Mutating a minibinder against an HxlR family regulator

The starting design is a 64-residue, three-helix minibinder that lies against helices and loops of its target, an HxlR family DNA-binding transcriptional regulator from Allokutzneria.

Target: MSTSHPPGAAASVTRALEEIGDFEVLLVLTHVFCGVETEEELLATAGPRRDEAKELLQRMIEYGFLERRPRLQRSTMAWAYEVTRKGEELREVVTLLERFGERWAGPDAELLPYPRERVAR

Starting design: MSIDEAIERLERLRRYPTREAIDWVKEQARASGRELTDEEAETVVRLLASGLIFLFRRQRELMQ

Structure prediction before any mutation:
């Protein structure tokens, strides 16, 4: 939908959804903003959709939302992901989604499988 | 509350946005320095509900 955007947070949400093209990007970002950093941790949240999640991470790098760096972890090199300045602009969107869900879907809905203080607020 | 119950609640809210949800969105926007009309806030309510429904359905699928 290519319409004029509402102002403020509404405009940010609408624009982000248009650029992302896929709500699944928001799921990845919720994990990264909650402190999930390594590729193995992120792929673990995908369960049987691990390969799709890996392709999504690559697209998120291509679109400039994430970057990755090698990290030594438990004596092996692995990818660690960080949010770019462009991806950081989506933090407001993710926060709004979390607040909205907490208020209107119920505070115990398990969008994030890892325990976090922000999920409980 | 189960994921299924959360999805049902969000689907009702998407179909019938409440005054409370509309006002809540307007307050969030006001905190960011923006004033939304009721129509604009209603659009945001529907978009947020749609996004969460999608995310919860994905999460439900992954839990199987």
């Amino acid at each position: 939908m290519s319409t004029s955007h509402p102002p403020g947070a509404a405009a940010s949400v609408t624009r982000a959804l248009e650029e992302i093209g896929d709500f699944e990007v928001l799921l990845v970002l919720t994990h990264v903003f909650c402190g999930v950093e390594t590729e193995e941790e992120l792929l673990a949240t995908a369960g049987p959709r691990r390969d799709e999640a890996k392709e999504l991470l690559q697209r998120m790098i291509e679109y400039g939302f994430l970057e990755r760096r090698p990290r030594l972890q438990r004596s092996t090199m692995a990818w660690a992901y960080e949010v770019t300045r462009k991806g950081e602009e989506l933090r407001e969107v993710v926060t709004l989604l979390e607040r909205f869900g907490e208020r209107w879907a119920g505070p115990d809905a398990e969008l994030l499988p890892y325990p976090r203080e922000r999920v409980a607020r | 509350m189960s994921i299924d119950e959360a999805i049902e609640r969000l689907e009702r809210l998407r179909r019938y946005p409440t005054r409370e949800a509309i006002d809540w969105v307007k307050e969030q926007a006001r905190a960011s320095g923006r004033e939304l009309t009721d129509e604009e806030a209603e659009t945001v309510v529907r978009l947020l509900a749609s996004g969460l429904i999608f995310l919860f359905r994905r999460q439900r699928e992954l839990m199987q």

The binder's first two helices gather around target F100, W104 and A105, while its third runs past target L97 toward F23, E24 and R49. Every complex here is modeled, so both contacts and binding outcomes are predictions, not measurements. Each mutant is made from the best design so far and compared with it.

1. Binder F54 rests on target F23 and E24. What is the verdict on F54->W: tighter, looser or the same predicted binding? About the same, so it is not kept. Tryptophan meets the same two residues, which suggests that a larger ring fits but adds little.

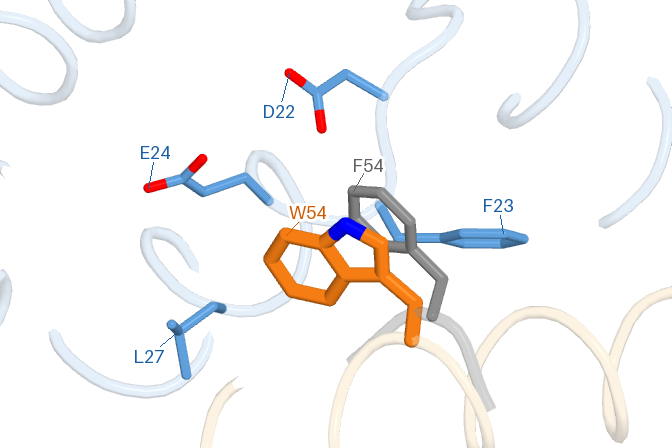
F54->W beside target F23 and E24, with the old side chain gray, the new one orange and target residues blue. The close-ups each come from a single predicted structure, whose polar contacts are dashed; the text follows the consensus of the predictions, so the two can differ.

2. Binder E40 has no lasting target contact, and binder E61 forms a salt bridge with target R49. Does E40->W + E61->Y strengthen predicted binding? No, it gets weaker. The mutant has no reliable placement on the target, and neither mutation can be blamed alone.

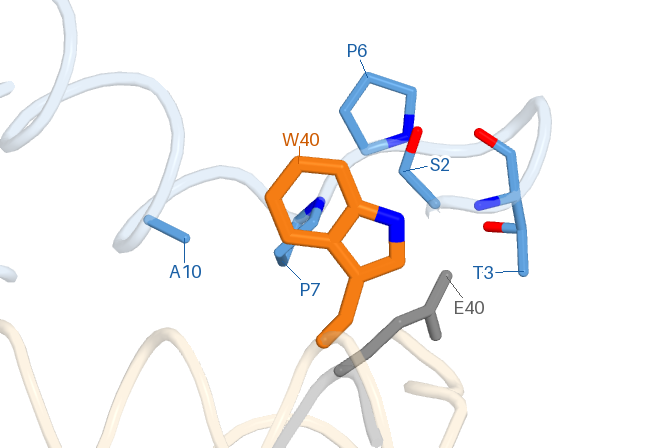
E40->W near target P6, P7 and A10.

3. Binder Q59 hydrogen-bonds to the backbone of target E110 and L111, while binder E61 pairs with target R49. True or false: Q59->L + E61->W would boost affinity? False; predicted affinity goes down, and the binding arrangement becomes uncertain. Replacing two polar contacts at once may be too costly.

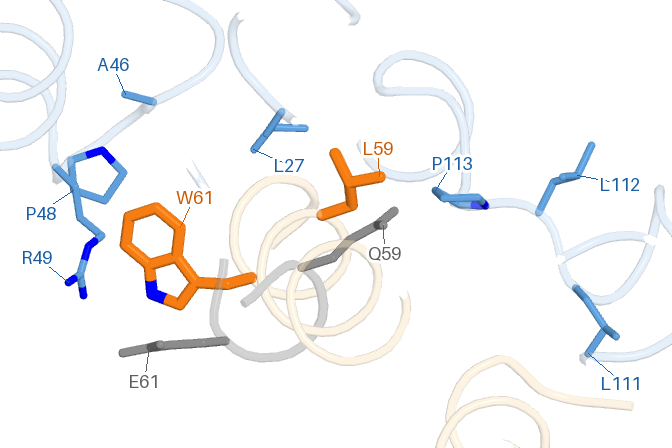
Q59->L + E61->W among target P48, R49, L111 and L112.

4. How should E61->A, which changes only the binder's salt-bridge partner for target R49, rank against the best design so far? About level in predicted binding, and it is not kept. Alanine makes no lasting contact, while binder R34 gains a salt bridge to target E92. The original bridge seems dispensable, or the new one compensates.

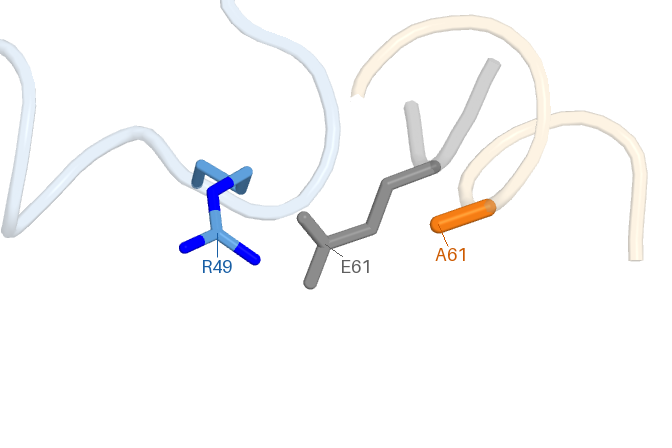
E61->A opposite target R49.

5. Binder W24 nestles among target L96, R99, F100, R103 and W104. Does W24->Q render the binder less effective? Yes, it is predicted to bind less well, and no dependable complex emerges. A smaller, polar glutamine probably cannot cover the surface that the indole ring does.

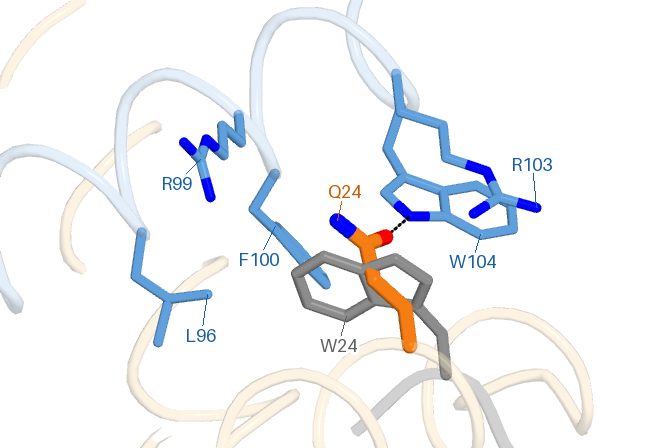
W24->Q among target L96, R99, F100, R103 and W104.

6. Binder F54 lies against target F23 and E24, and binder Q59 bonds to the target backbone at E110 and L111. Is binding tighter, looser or the same with F54->L + Q59->W? Looser, by prediction. The mutant's position is unresolved; losing the ring, losing the hydrogen bonds or adding bulk could each contribute.

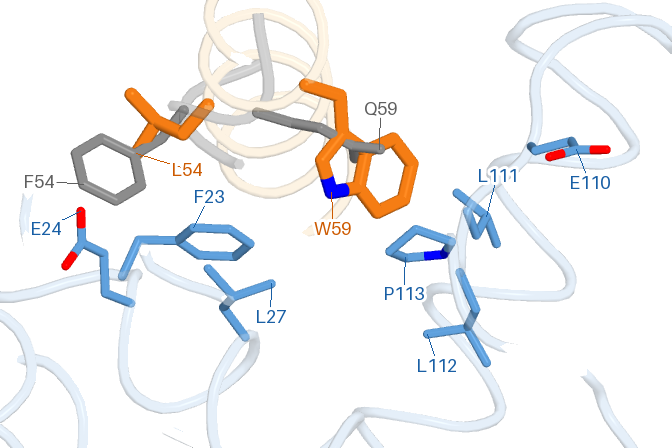
F54->L + Q59->W with target F23, E24, E110 and L111.

7. Binder F54 touches target F23 and E24, while binder F56 leans on target loop residues A109 and L111. Does F54->Y + F56->A strengthen binding? Yes, predicted binding improves, and both mutations carry forward. Tyrosine keeps the ring's contacts and adds a hydrogen bond to target E24, whereas alanine only grazes target L111. A hydroxyl suits that acidic neighbor, but neither mutation is tested alone, so the credit stays with the pair.

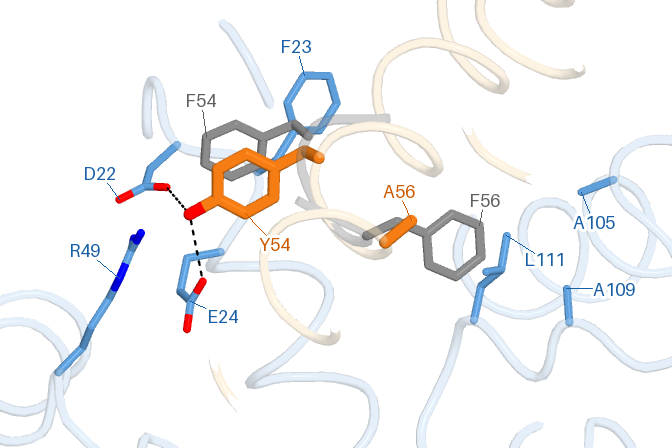
F54->Y + F56->A with target F23, E24, A109 and L111.

8. Binder G51 just brushes target F23. Where should G51->A rank against the best design so far? Roughly level in computed binding, so glycine stays. The added methyl reaches target F23 and L97, while binder R9 loses target A105. There appears to be room for a small side chain, with little net benefit.

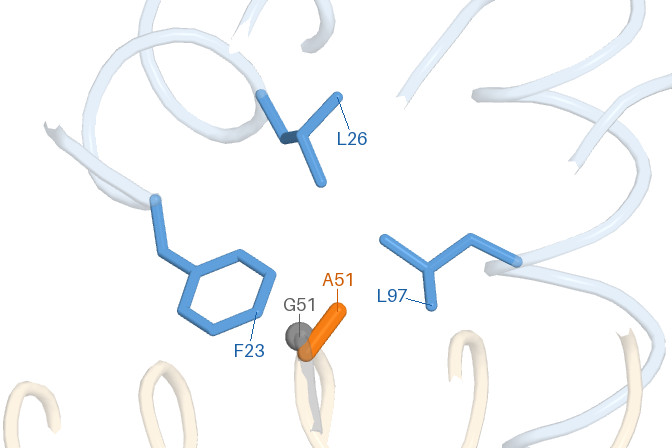
G51->A near target F23, L26 and L97.

9. Binder E20 lies against target W104. Does E20->I make the binder less effective? Yes, far less in the prediction. Isoleucine only skims target R103 and W104, and binder R9, S50 and R58 lose contacts elsewhere. Its branched shape may fit the target's ring poorly, and it offers no negative charge near the arginine.

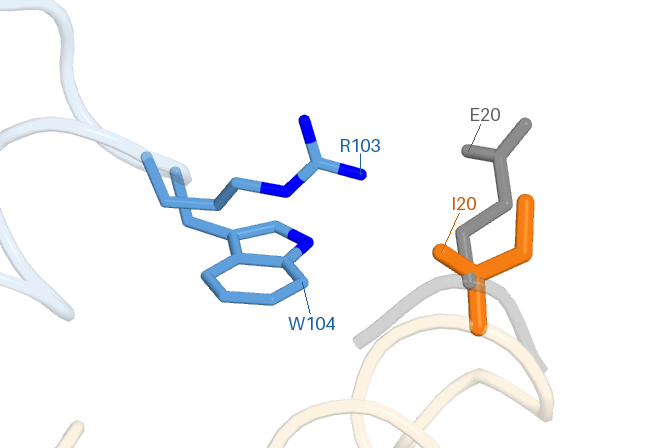
E20->I beside target R103 and W104.

10. Binder L48 sits against target L96, L97 and F100. True or false: L48->R would raise affinity? False; predicted affinity falls sharply, and the binder finds no convincing position. The likely cause is a charged group forced onto a hydrophobic patch in the middle of the interface.

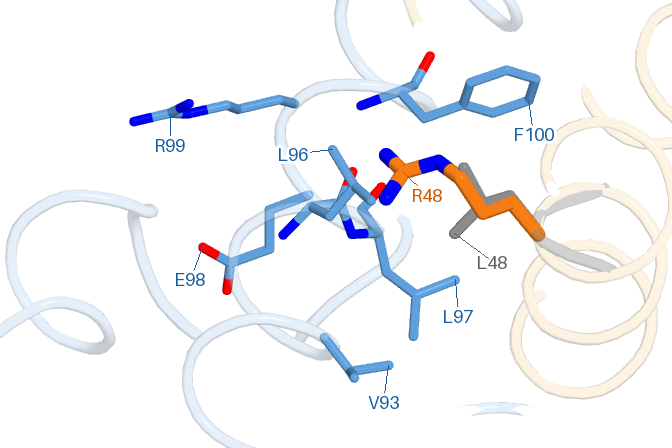
L48->R, laid onto the earlier design's pose, facing target L96, L97 and F100.

11. Binder Y54 covers target F23 and hydrogen-bonds to target E24. How should Y54->P rank against the best design so far? Far below it in predicted binding. Proline hardly reaches target F23 and loses E24 altogether. Lacking a backbone amide hydrogen, it probably also disturbs the binder's third helix.

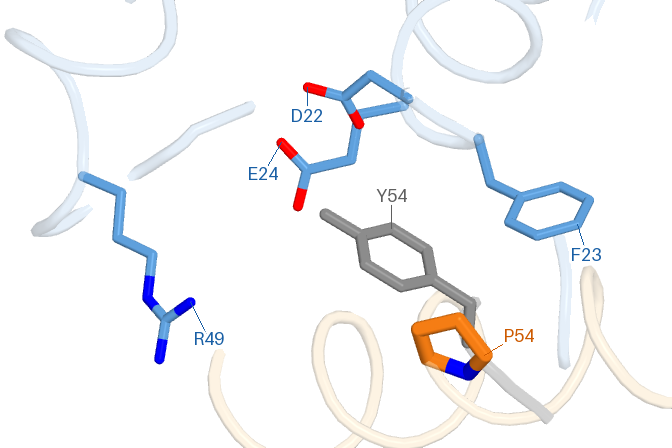
Y54->P beside target F23 and E24.

12. Binder Q59 now makes only glancing contact with target E110, L111 and L112. Does Q59->V leave the binder less effective? Yes, predicted binding is much weaker. Valine grazes target L111, and binder R58 loses its hydrogen bond to the backbone of target A46. These modest changes do not explain so large a drop, though valine's poor fit in helices may contribute.

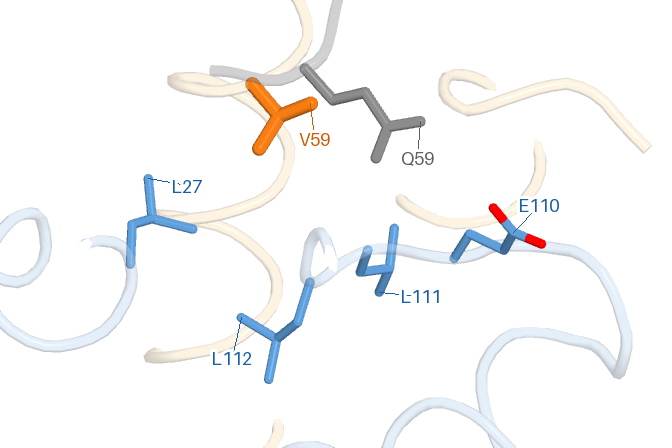
Q59->V near target E110, L111 and L112.

13. Back to binder E20, resting on target W104. What is the verdict on E20->R: tighter, looser or the same? Much looser, as modeled. Arginine still meets target W104 but brings a positive charge close to target R103, where repulsion is likely. Taken with isoleucine's result, this suggests that the acid itself is useful.

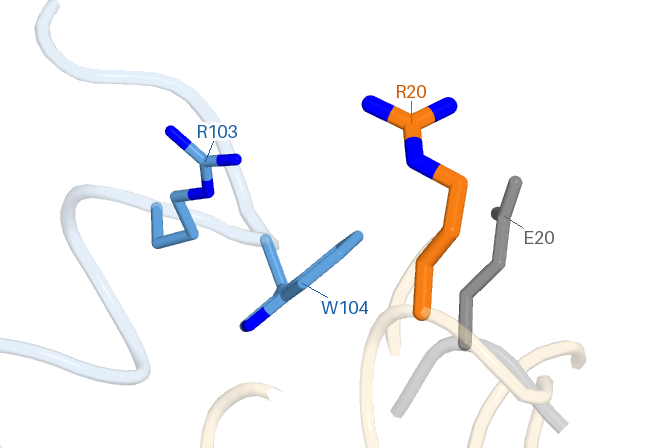
E20->R beside target R103 and W104.

14. Binder Y54 offers its ring to target F23 and a hydrogen bond to target E24. Does Y54->E strengthen binding? No, computed binding weakens. Glutamate still touches target F23 but no longer E24. An acid probably sits poorly near target D22 and E24, and it supplies no aromatic face.

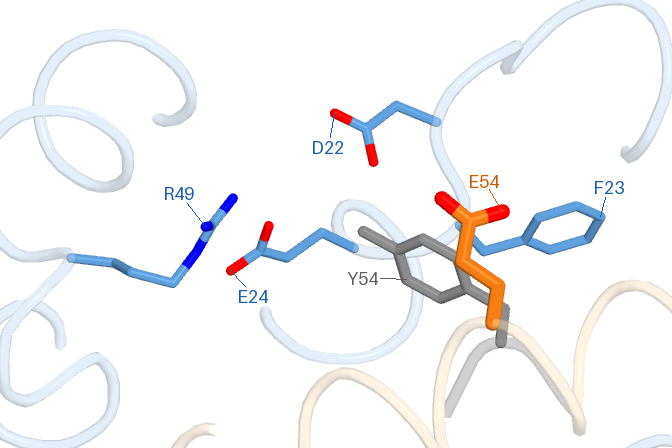
Y54->E among target D22, F23 and E24.

15. Binder L55 contacts target L27 and L112. True or false: L55->F would boost affinity? True, predicted affinity goes up, and the mutation carries forward. Phenylalanine keeps both partners and adds target L26 and L97, while binder R58 gains contact with target L27. The larger ring seems to fill this leucine-lined hollow more completely.

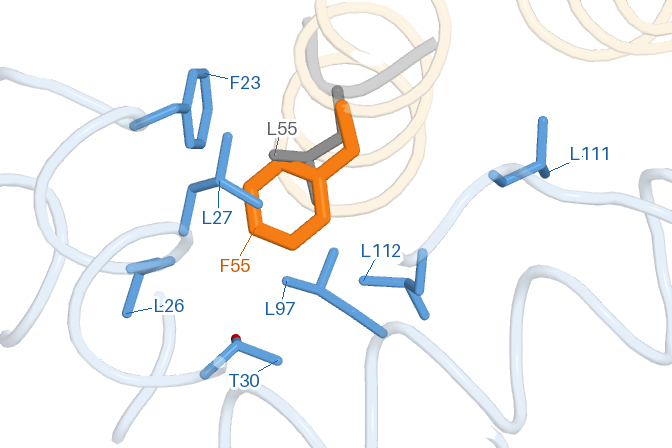
L55->F among target L26, L27, L97 and L112.

16. Binder S32 has no regular target partner, and binder L62 only brushes target T45 through P48. How should S32->F + L62->T rank against the best design so far? Below it in predicted binding. Phenylalanine reaches target E92, threonine makes no lasting contact, and binder R9 and E61 lose some packing. A ring against an acid may be a poor trade, though the two mutations cannot be separated.

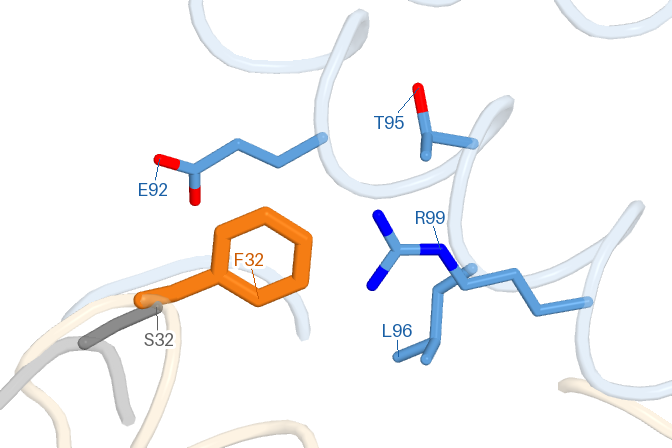
S32->F near target E92 and L96, with the old binder laid onto the new pose.

17. Binder L10 touches target F100 and A105. Does L10->K render the binder less effective? Yes, it is expected to bind far less well. Lysine keeps target A105 but loses F100, which suggests that a charged tip is ill suited to this nonpolar spot.

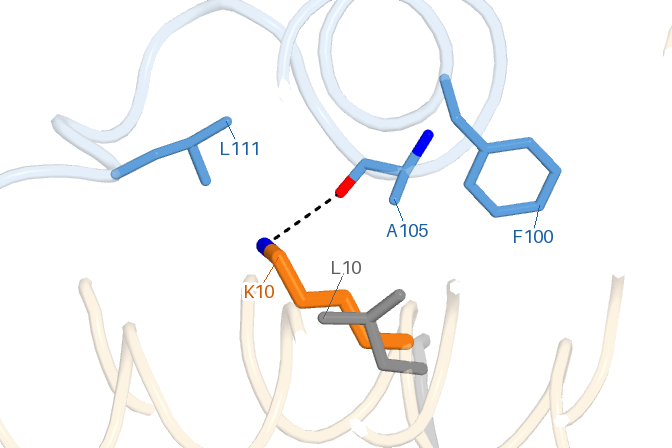
L10->K near target F100 and A105.

18. Binder W24 spans the target helix from L96 to W104. Is binding tighter, looser or the same with W24->A? Far looser, by prediction. Alanine scarcely reaches target R103 and W104, and binder Q28 loses target L96. As with glutamine, the missing broad ring is the likely cause.

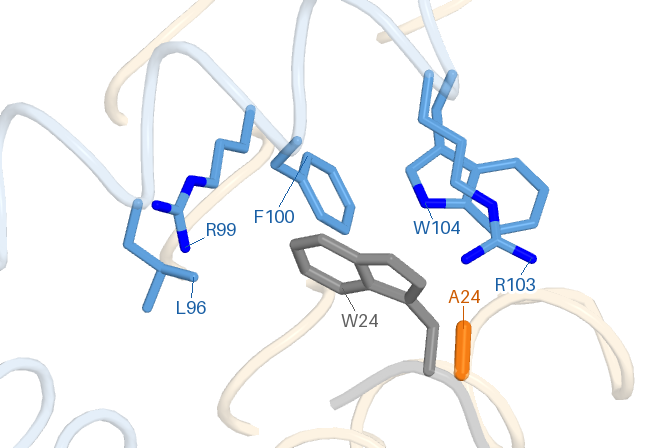
W24->A opposite target L96, F100, R103 and W104.

19. Binder L10 rests on target F100 and A105, while binder E61 touches target P48 and pairs with R49. Does L10->E + E61->F strengthen binding? No, predicted binding is far weaker. Glutamate only grazes target A105, phenylalanine finds no steady partner, and binder V45 loses target F100. The result fits the idea that charge is unwelcome at binder position 10, although the second mutation may share the blame.

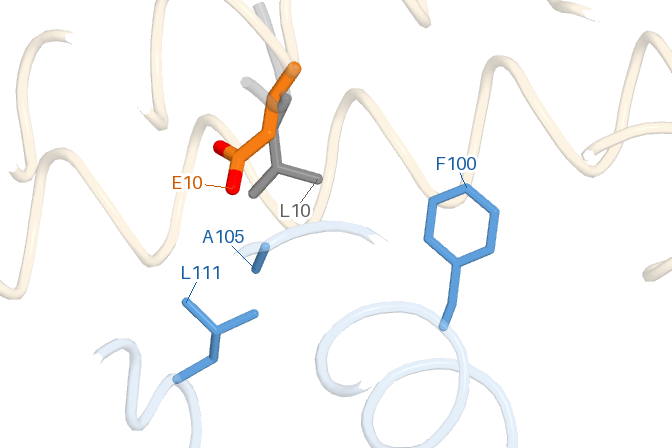
L10->E near target F100 and A105.

The best design overall carries F54->Y + L55->F + F56->A. Its interface is modeled with confidence, and it is predicted to bind far better than the starting design.

Final design: MSIDEAIERLERLRRYPTREAIDWVKEQARASGRELTDEEAETVVRLLASGLIYFARRQRELMQ

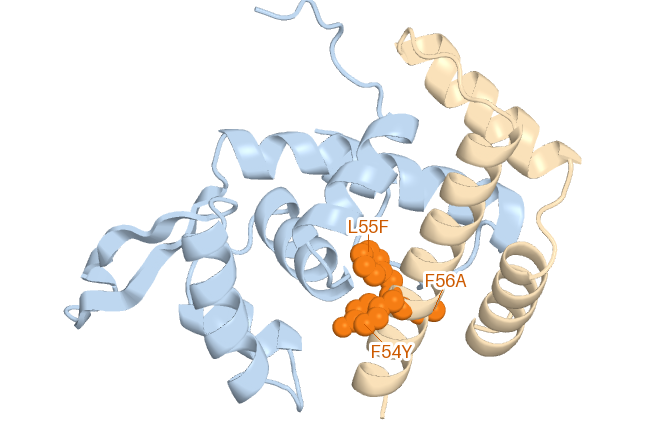
The whole final complex, with the target pale blue, the binder pale orange and the side chains that differ from the start as orange spheres.

So what does this target want from a binder? The predictions favor hydrophobic cover for the target helix bearing L96, L97, F100 and W104, supplied by a broad tryptophan at binder position 24 and leucines at 10 and 48. At the edge of that patch, they favor glutamate at binder position 20, near target R103. On the binder's third helix, they favor an aromatic ring at 54 against target F23 and E24, best as tyrosine accompanied by alanine at 56, and phenylalanine at 55 among the target's leucines. Glutamine is worth keeping at binder position 59, while 51 and 61 tolerate alanine.

The binder changes that the predictions argue against are charge at 10 or 48, a smaller side chain at 24, isoleucine or a positive charge at 20, proline or an acid at 54, and valine at 59.